The target is a methionine aminopeptidase from Pseudomonas, possibly just one domain of it: MTGDKKVCSPEALSELPAPVETAMTVDFGVVVDGYLFNAARVGNVYTASLYFDHAQTIANGSTVVTPPCEEVFCVKGFKLVRSLNGADHYVIVTEYGVA

The starting binder was a nanobody of 121 residues: EVQLVESGGGLVQPGGSLRLSCAASGSIFEIFFWAWYRQAPGKGRELVAGILYDGSTGYADSVKGRFTISRDNAKNTLYLQMNSLRPEDTAVYYCAFVDLYGGKFHEHPYWGQGTLVTVSS

In silico complex, binder last:
Amino acid sequence: MTGDKKVCSPEALSELPAPVETAMTVDFGVVVDGYLFNAARVGNVYTASLYFDHAQTIANGSTVVTPPCEEVFCVKGFKLVRSLNGADHYVIVTEYGVA
Amino acid sequence: EVQLVESGGGLVQPGGSLRLSCAASGSIFEIFFWAWYRQAPGKGRELVAGILYDGSTGYADSVKGRFTISRDNAKNTLYLQMNSLRPEDTAVYYCAFVDLYGGKFHEHPYWGQGTLVTVSS
Repeated sequence: MTGDKKVCSPEALSELPAPVETAMTVDFGVVVDGYLFNAARVGNVYTASLYFDHAQTIANGSTVVTPPCEEVFCVKGFKLVRSLNGADHYVIVTEYGVA
Repeated sequence: EVQLVESGGGLVQPGGSLRLSCAASGSIFEIFFWAWYRQAPGKGRELVAGILYDGSTGYADSVKGRFTISRDNAKNTLYLQMNSLRPEDTAVYYCAFVDLYGGKFHEHPYWGQGTLVTVSS
């Protein structure tokens, strides 16, 4: 009910990675604060390309670092994470290996 | 304001080594995440290695065992020791950091200009 909806603008569609488009169709049961593409985990944070910042302050494709997060669950191959203070949820759309 | 100055790039043969440095100067308060990224022609920017505030490190699988990230807090300098270099390591290497976390996200607010590493025979 409170998850992000797909953005239906021609410009957004032309610049979205396909996995991000797919992830946006999924209902995670929470408001999604951002979609993280090509995410790499270091300790308890992720660095990634951010799409659809709910606050609308960070442009699509920007490299970001999350606050400390915890994993919540997966839906259809997408991982939902939550900031440790519980205020924000991010969707890990794709992740590459980091050790 | 903060400045990042990268150095140590260059041309090297496969199997060779390079050491990259990223000197940070200016009004640095607290470093949350400090990392090396790279971008090869036609590819997106990717994490190579990073150090989190608690000392946790992460290495891309493609460089694990060959690259070592370290920092010298007294000099505010981040290093990347790159050993056993391969042609696929050819890229522009960027240093970036985020100081104090204060919200839900930080872009990397400070990026260097990049240093080119070319690995070819």

The site centered on the target's strands, around V42, V45, T47 and S62 to V65, with loop residues such as I58, P68 and G97 to A99 alongside. The nanobody met it with all three CDR loops and part of its framework. Numbering runs sequentially along each chain and follows no antibody scheme. Every structure and binding effect described here was computed, and none was measured.

The first trial introduced L52Y in CDR2, and what came out was a large decline in predicted binding. The leucine had rested against the target's V42 and V45, while the tyrosine variant could not be placed reliably at all. A bulky ring probably did not fit there.

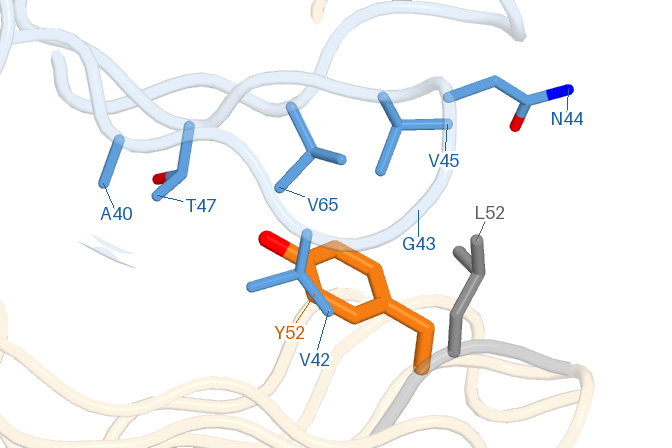
L52Y near the target's V42 and V45, with the old side chain gray, the new one orange and target residues blue. The close-ups each come from a single predicted structure, whose polar contacts are dashed; the text goes by what most predictions agree on, which may be fewer bonds.

With G50S and Y53F engineered into CDR2, the binder was modelled as a much looser partner. Position 50 grazed the target's V42 either way, but position 53 lost its light touch on the target's N44 and P68. Hydrogen bonds from the binder's D61 and E107 also disappeared. Either change could have been responsible.

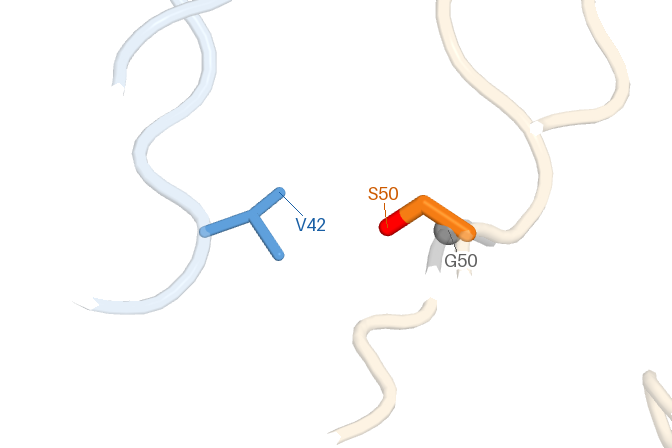
G50S beside the target's V42.

When F33P in CDR1 and F105Q in CDR3 were made together, predicted affinity fell steeply. F33 had covered the target's V42, T47 and V65, and F105 had sat among residues including L50, I58, V64 and Y90. No trustworthy complex emerged, plausibly because both rings had been covering greasy surface.

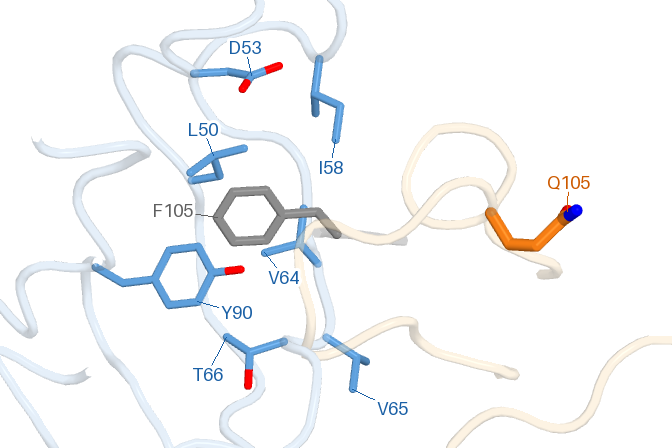
F105Q, with the variant laid onto the earlier pose, near the target's L50, I58, V64 and Y90.

Introducing L52P and G58R in CDR2 brought a decline in computed binding. The proline kept the target's V42 but let go of V45. The arginine reached V42 and A99 and hydrogen-bonded to the A99 backbone, yet these gains evidently did not offset the pair's costs.

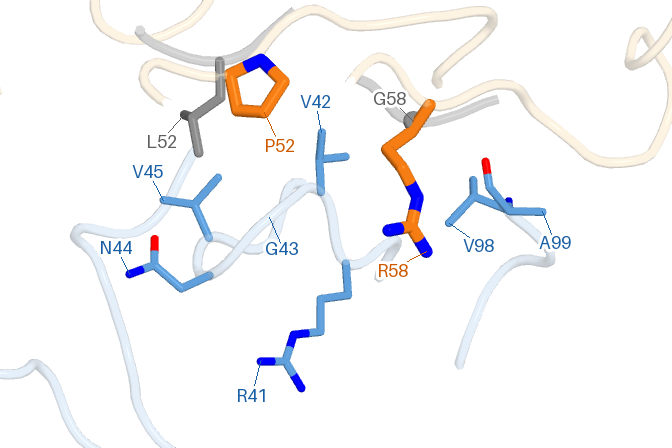
G58R and L52P near the target's V42, V45 and A99.

With G103F in CDR3, the target had an essentially unchanged partner in the prediction. The glycine had skimmed the target's P67, and the new ring lay against N85, while the binder's F105 lost T66. The trade may simply have evened out.

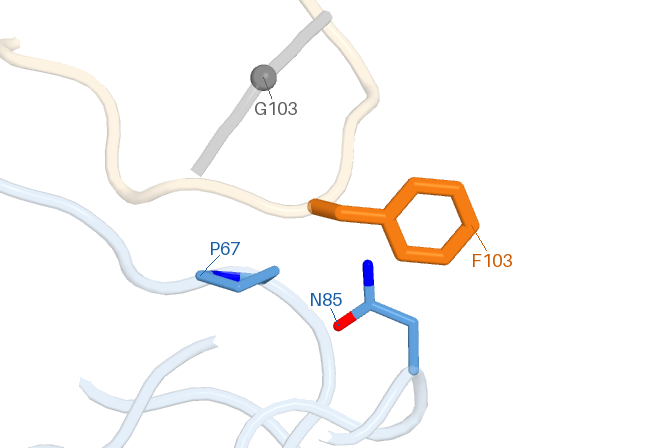
G103F near the target's P67 and N85, with the old binder laid onto the new pose.

Where F32Y in CDR1 and Y101D in CDR3 were made, predicted affinity was preserved. The tyrosine kept the target's V65 and gave up V45 and P68, but its hydroxyl offered possible compensation in a hydrogen bond to the T66 backbone. Position 101 made no lasting contact before or after.

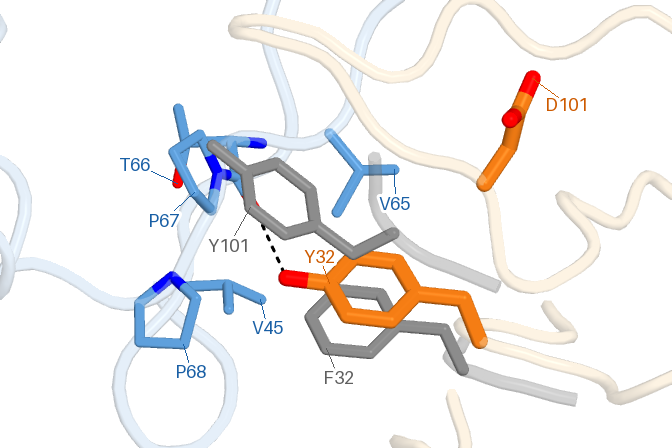
F32Y and Y101D, with the target's V45, V65, T66 and P68.

Introducing S56L in CDR2 gave no real shift in modelled binding. Serine and leucine alike only brushed the target's V42 and G43, so the extra hydrophobic bulk apparently found little to bury.

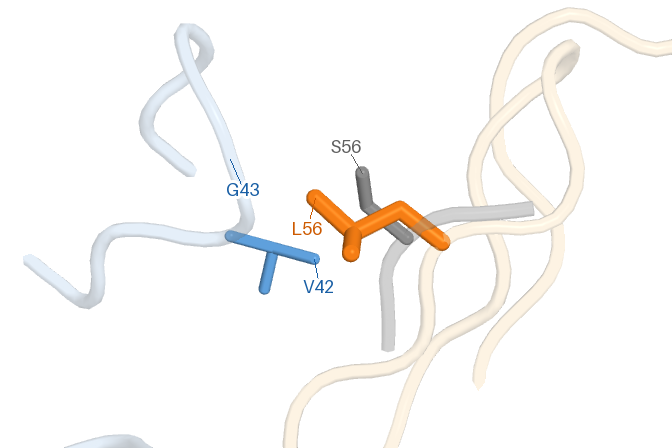
S56L beside the target's V42 and G43.

Engineering in G58L alone made for a far looser predicted partner. The leucine pressed against the target's A40 and V42, but the binder's L47 lost A40, and CDR3 lost its contact with L50 and its hydrogen bond to S62. Both replacements of this glycine had now appeared in weaker designs, suggesting that a large side chain here crowded the interface.

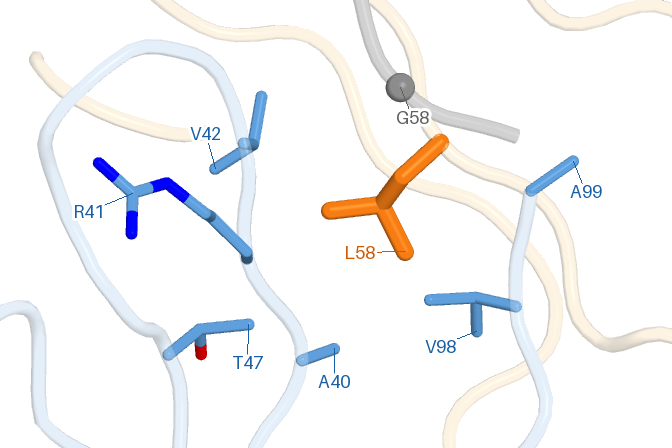
G58L near the target's A40 and V42.

When L52I and S56R were made together in CDR2, predicted affinity climbed. The isoleucine held on to the target's V42 and V45, and the arginine settled against G43. The binder's Y53 now hydrogen-bonded to N44 and leaned on P68, while its F32 reached P67. The loop seemed better seated, though neither change could be credited alone. Both were carried forward in the new best design so far.

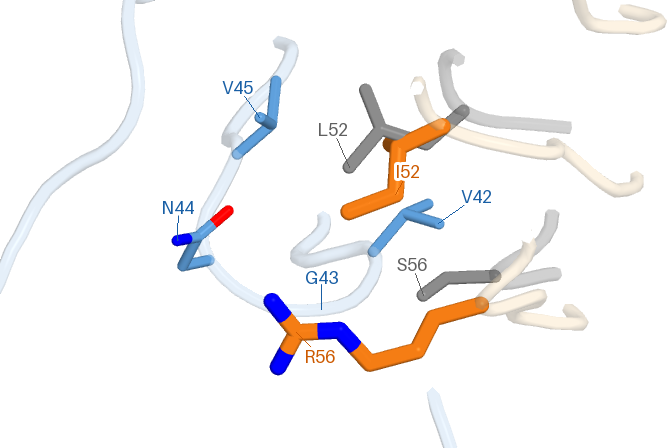
L52I and S56R along the target's V42 to V45.

Introducing H108T into that design's CDR3 brought an improvement in computed binding. The histidine had been only glancing off the target's T63, whereas the smaller threonine met I58. The binder's H106 gained a hydrogen bond and packing with Y90, and its E107 formed a backbone hydrogen bond with V65. This resettling apparently outweighed K104 losing the target's D88 and F105 losing L50 and V64. The change was kept, and this became the best design so far.

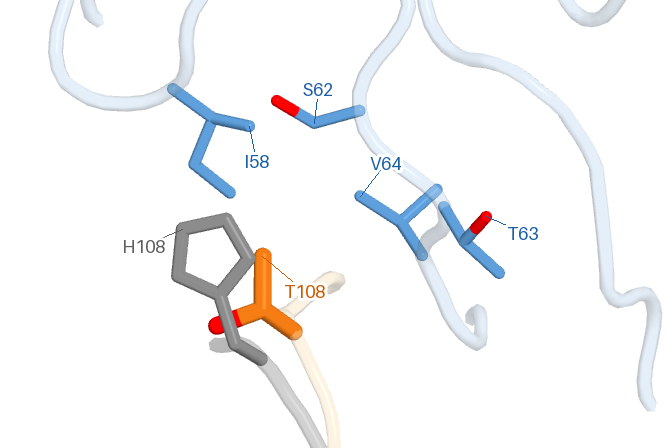
H108T near the target's I58 and T63.

With K104R engineered into CDR3, the binder was predicted to be much the same partner. Both positively charged side chains hovered by the target's P67 and D88, and the arginine added only a faint touch on N85.

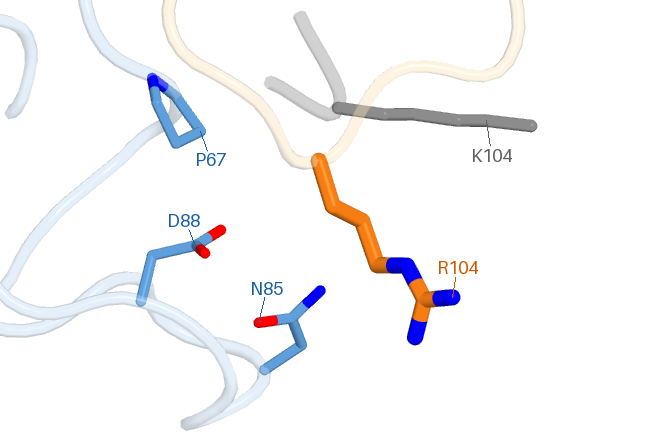
K104R near the target's P67, N85 and D88.

Where F105M was made, modelled affinity slipped. By then the phenylalanine only skimmed the target's V65 and P67, while the flexible methionine tucked in among L50, V64, T66 and Y90. Its neighbor H106, however, lost hydrogen bonds to the target's D53 and Y90. Filling the hollow may have disturbed the rest of the loop.

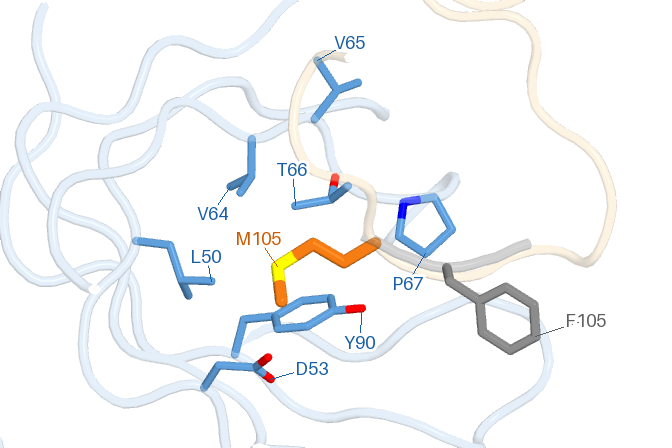
F105M among the target's L50, V64, T66 and Y90.

Introducing Y59F in CDR2 produced no clear shift in predicted binding. This position held the target's A99 through a hydrogen bond between backbones, which survived the removal of the hydroxyl.

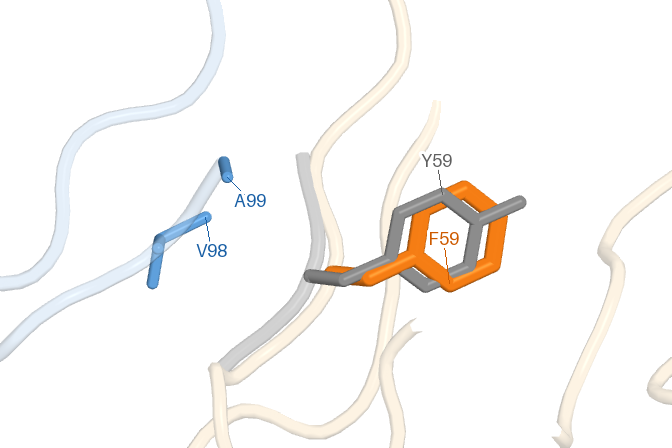
Y59F beside the target's V98 and A99.

With F32H engineered in, the target had a far looser partner in the model. The phenylalanine had spanned the target's V45, V65, P67 and P68, but the histidine held none of them steadily. The binder's I52 also lost V45, and its Y53 lost P68. Since tyrosine had been tolerated in an earlier pair, this patch probably needed a larger, less polar ring than histidine's.

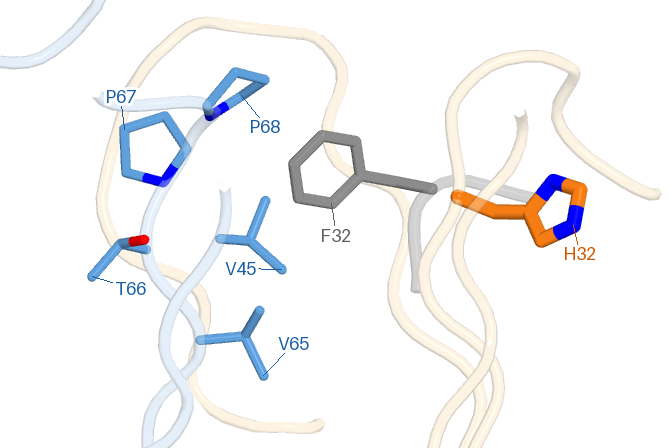
F32H near the target's V45, V65, P67 and P68.

When Y53P was made, predicted affinity dropped sharply. The tyrosine had hydrogen-bonded to the target's N44 and lain across V45 and P68. Proline kept none of this, and the binder's I52 lost V45 too, so its rigid backbone may also have bent CDR2.

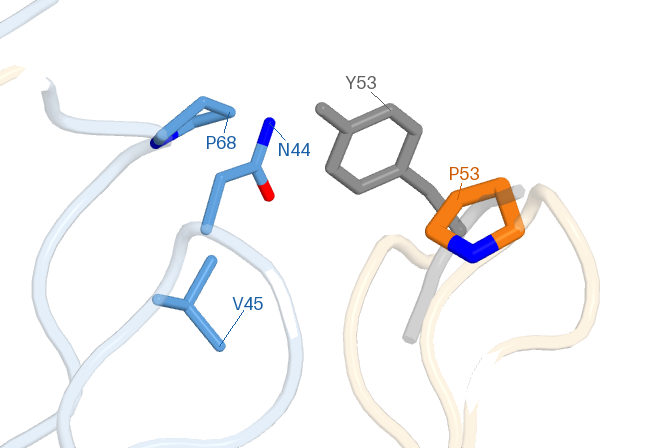
Y53P near the target's N44, V45 and P68.

Introducing E107K in CDR3 left computed binding about where it was. The backbone hydrogen bond to the target's V65 survived the charge reversal, and the lysine lay along I58, V64, V65 and Y90. That may have made up for the binder's H106 losing its hold on D53 and Y90.

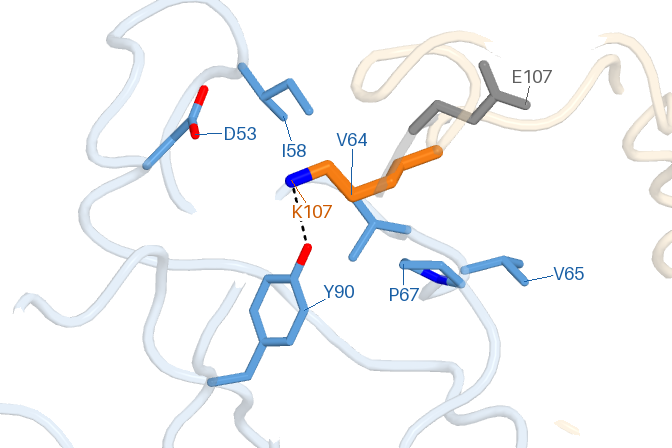
E107K near the target's I58, V64, V65 and Y90.

The best design overall carried L52I, S56R and H108T. It had a confidently modelled interface and was predicted to bind far better than the start: EVQLVESGGGLVQPGGSLRLSCAASGSIFEIFFWAWYRQAPGKGRELVAGIIYDGRTGYADSVKGRFTISRDNAKNTLYLQMNSLRPEDTAVYYCAFVDLYGGKFHETPYWGQGTLVTVSS

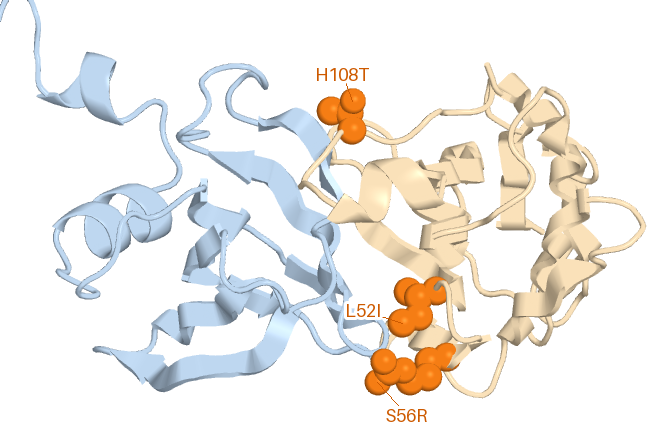
The whole final complex, with the target pale blue, the binder pale orange and the changed side chains as orange spheres.

For this target, the predictions favor hydrophobic cover over its V42, V45, V65, P67 and P68. On the binder, that means phenylalanine or possibly tyrosine at 32, a branched aliphatic residue at 52, and tyrosine at 53, which can also hydrogen-bond to the target's N44. Arginine at 56 appeared helpful, though only tested alongside isoleucine at 52. In CDR3, the predictions favor a small threonine at 108 against the target's I58, with H106 reaching its D53 and Y90. The binder's F33, Y37, L47 and W111 supplied further packing but were never changed individually.

Binder positions 59, 61 and 107 held the target through their backbones, and the side chains tried at 59 and 107 mattered little, as did those at 103 and 104. The predictions argue against tyrosine at 52, histidine at 32, methionine at 105, bulk in place of G58, and proline at the contacting positions of CDR1 and CDR2. They favor judging a new contact together with whatever its neighbors lose.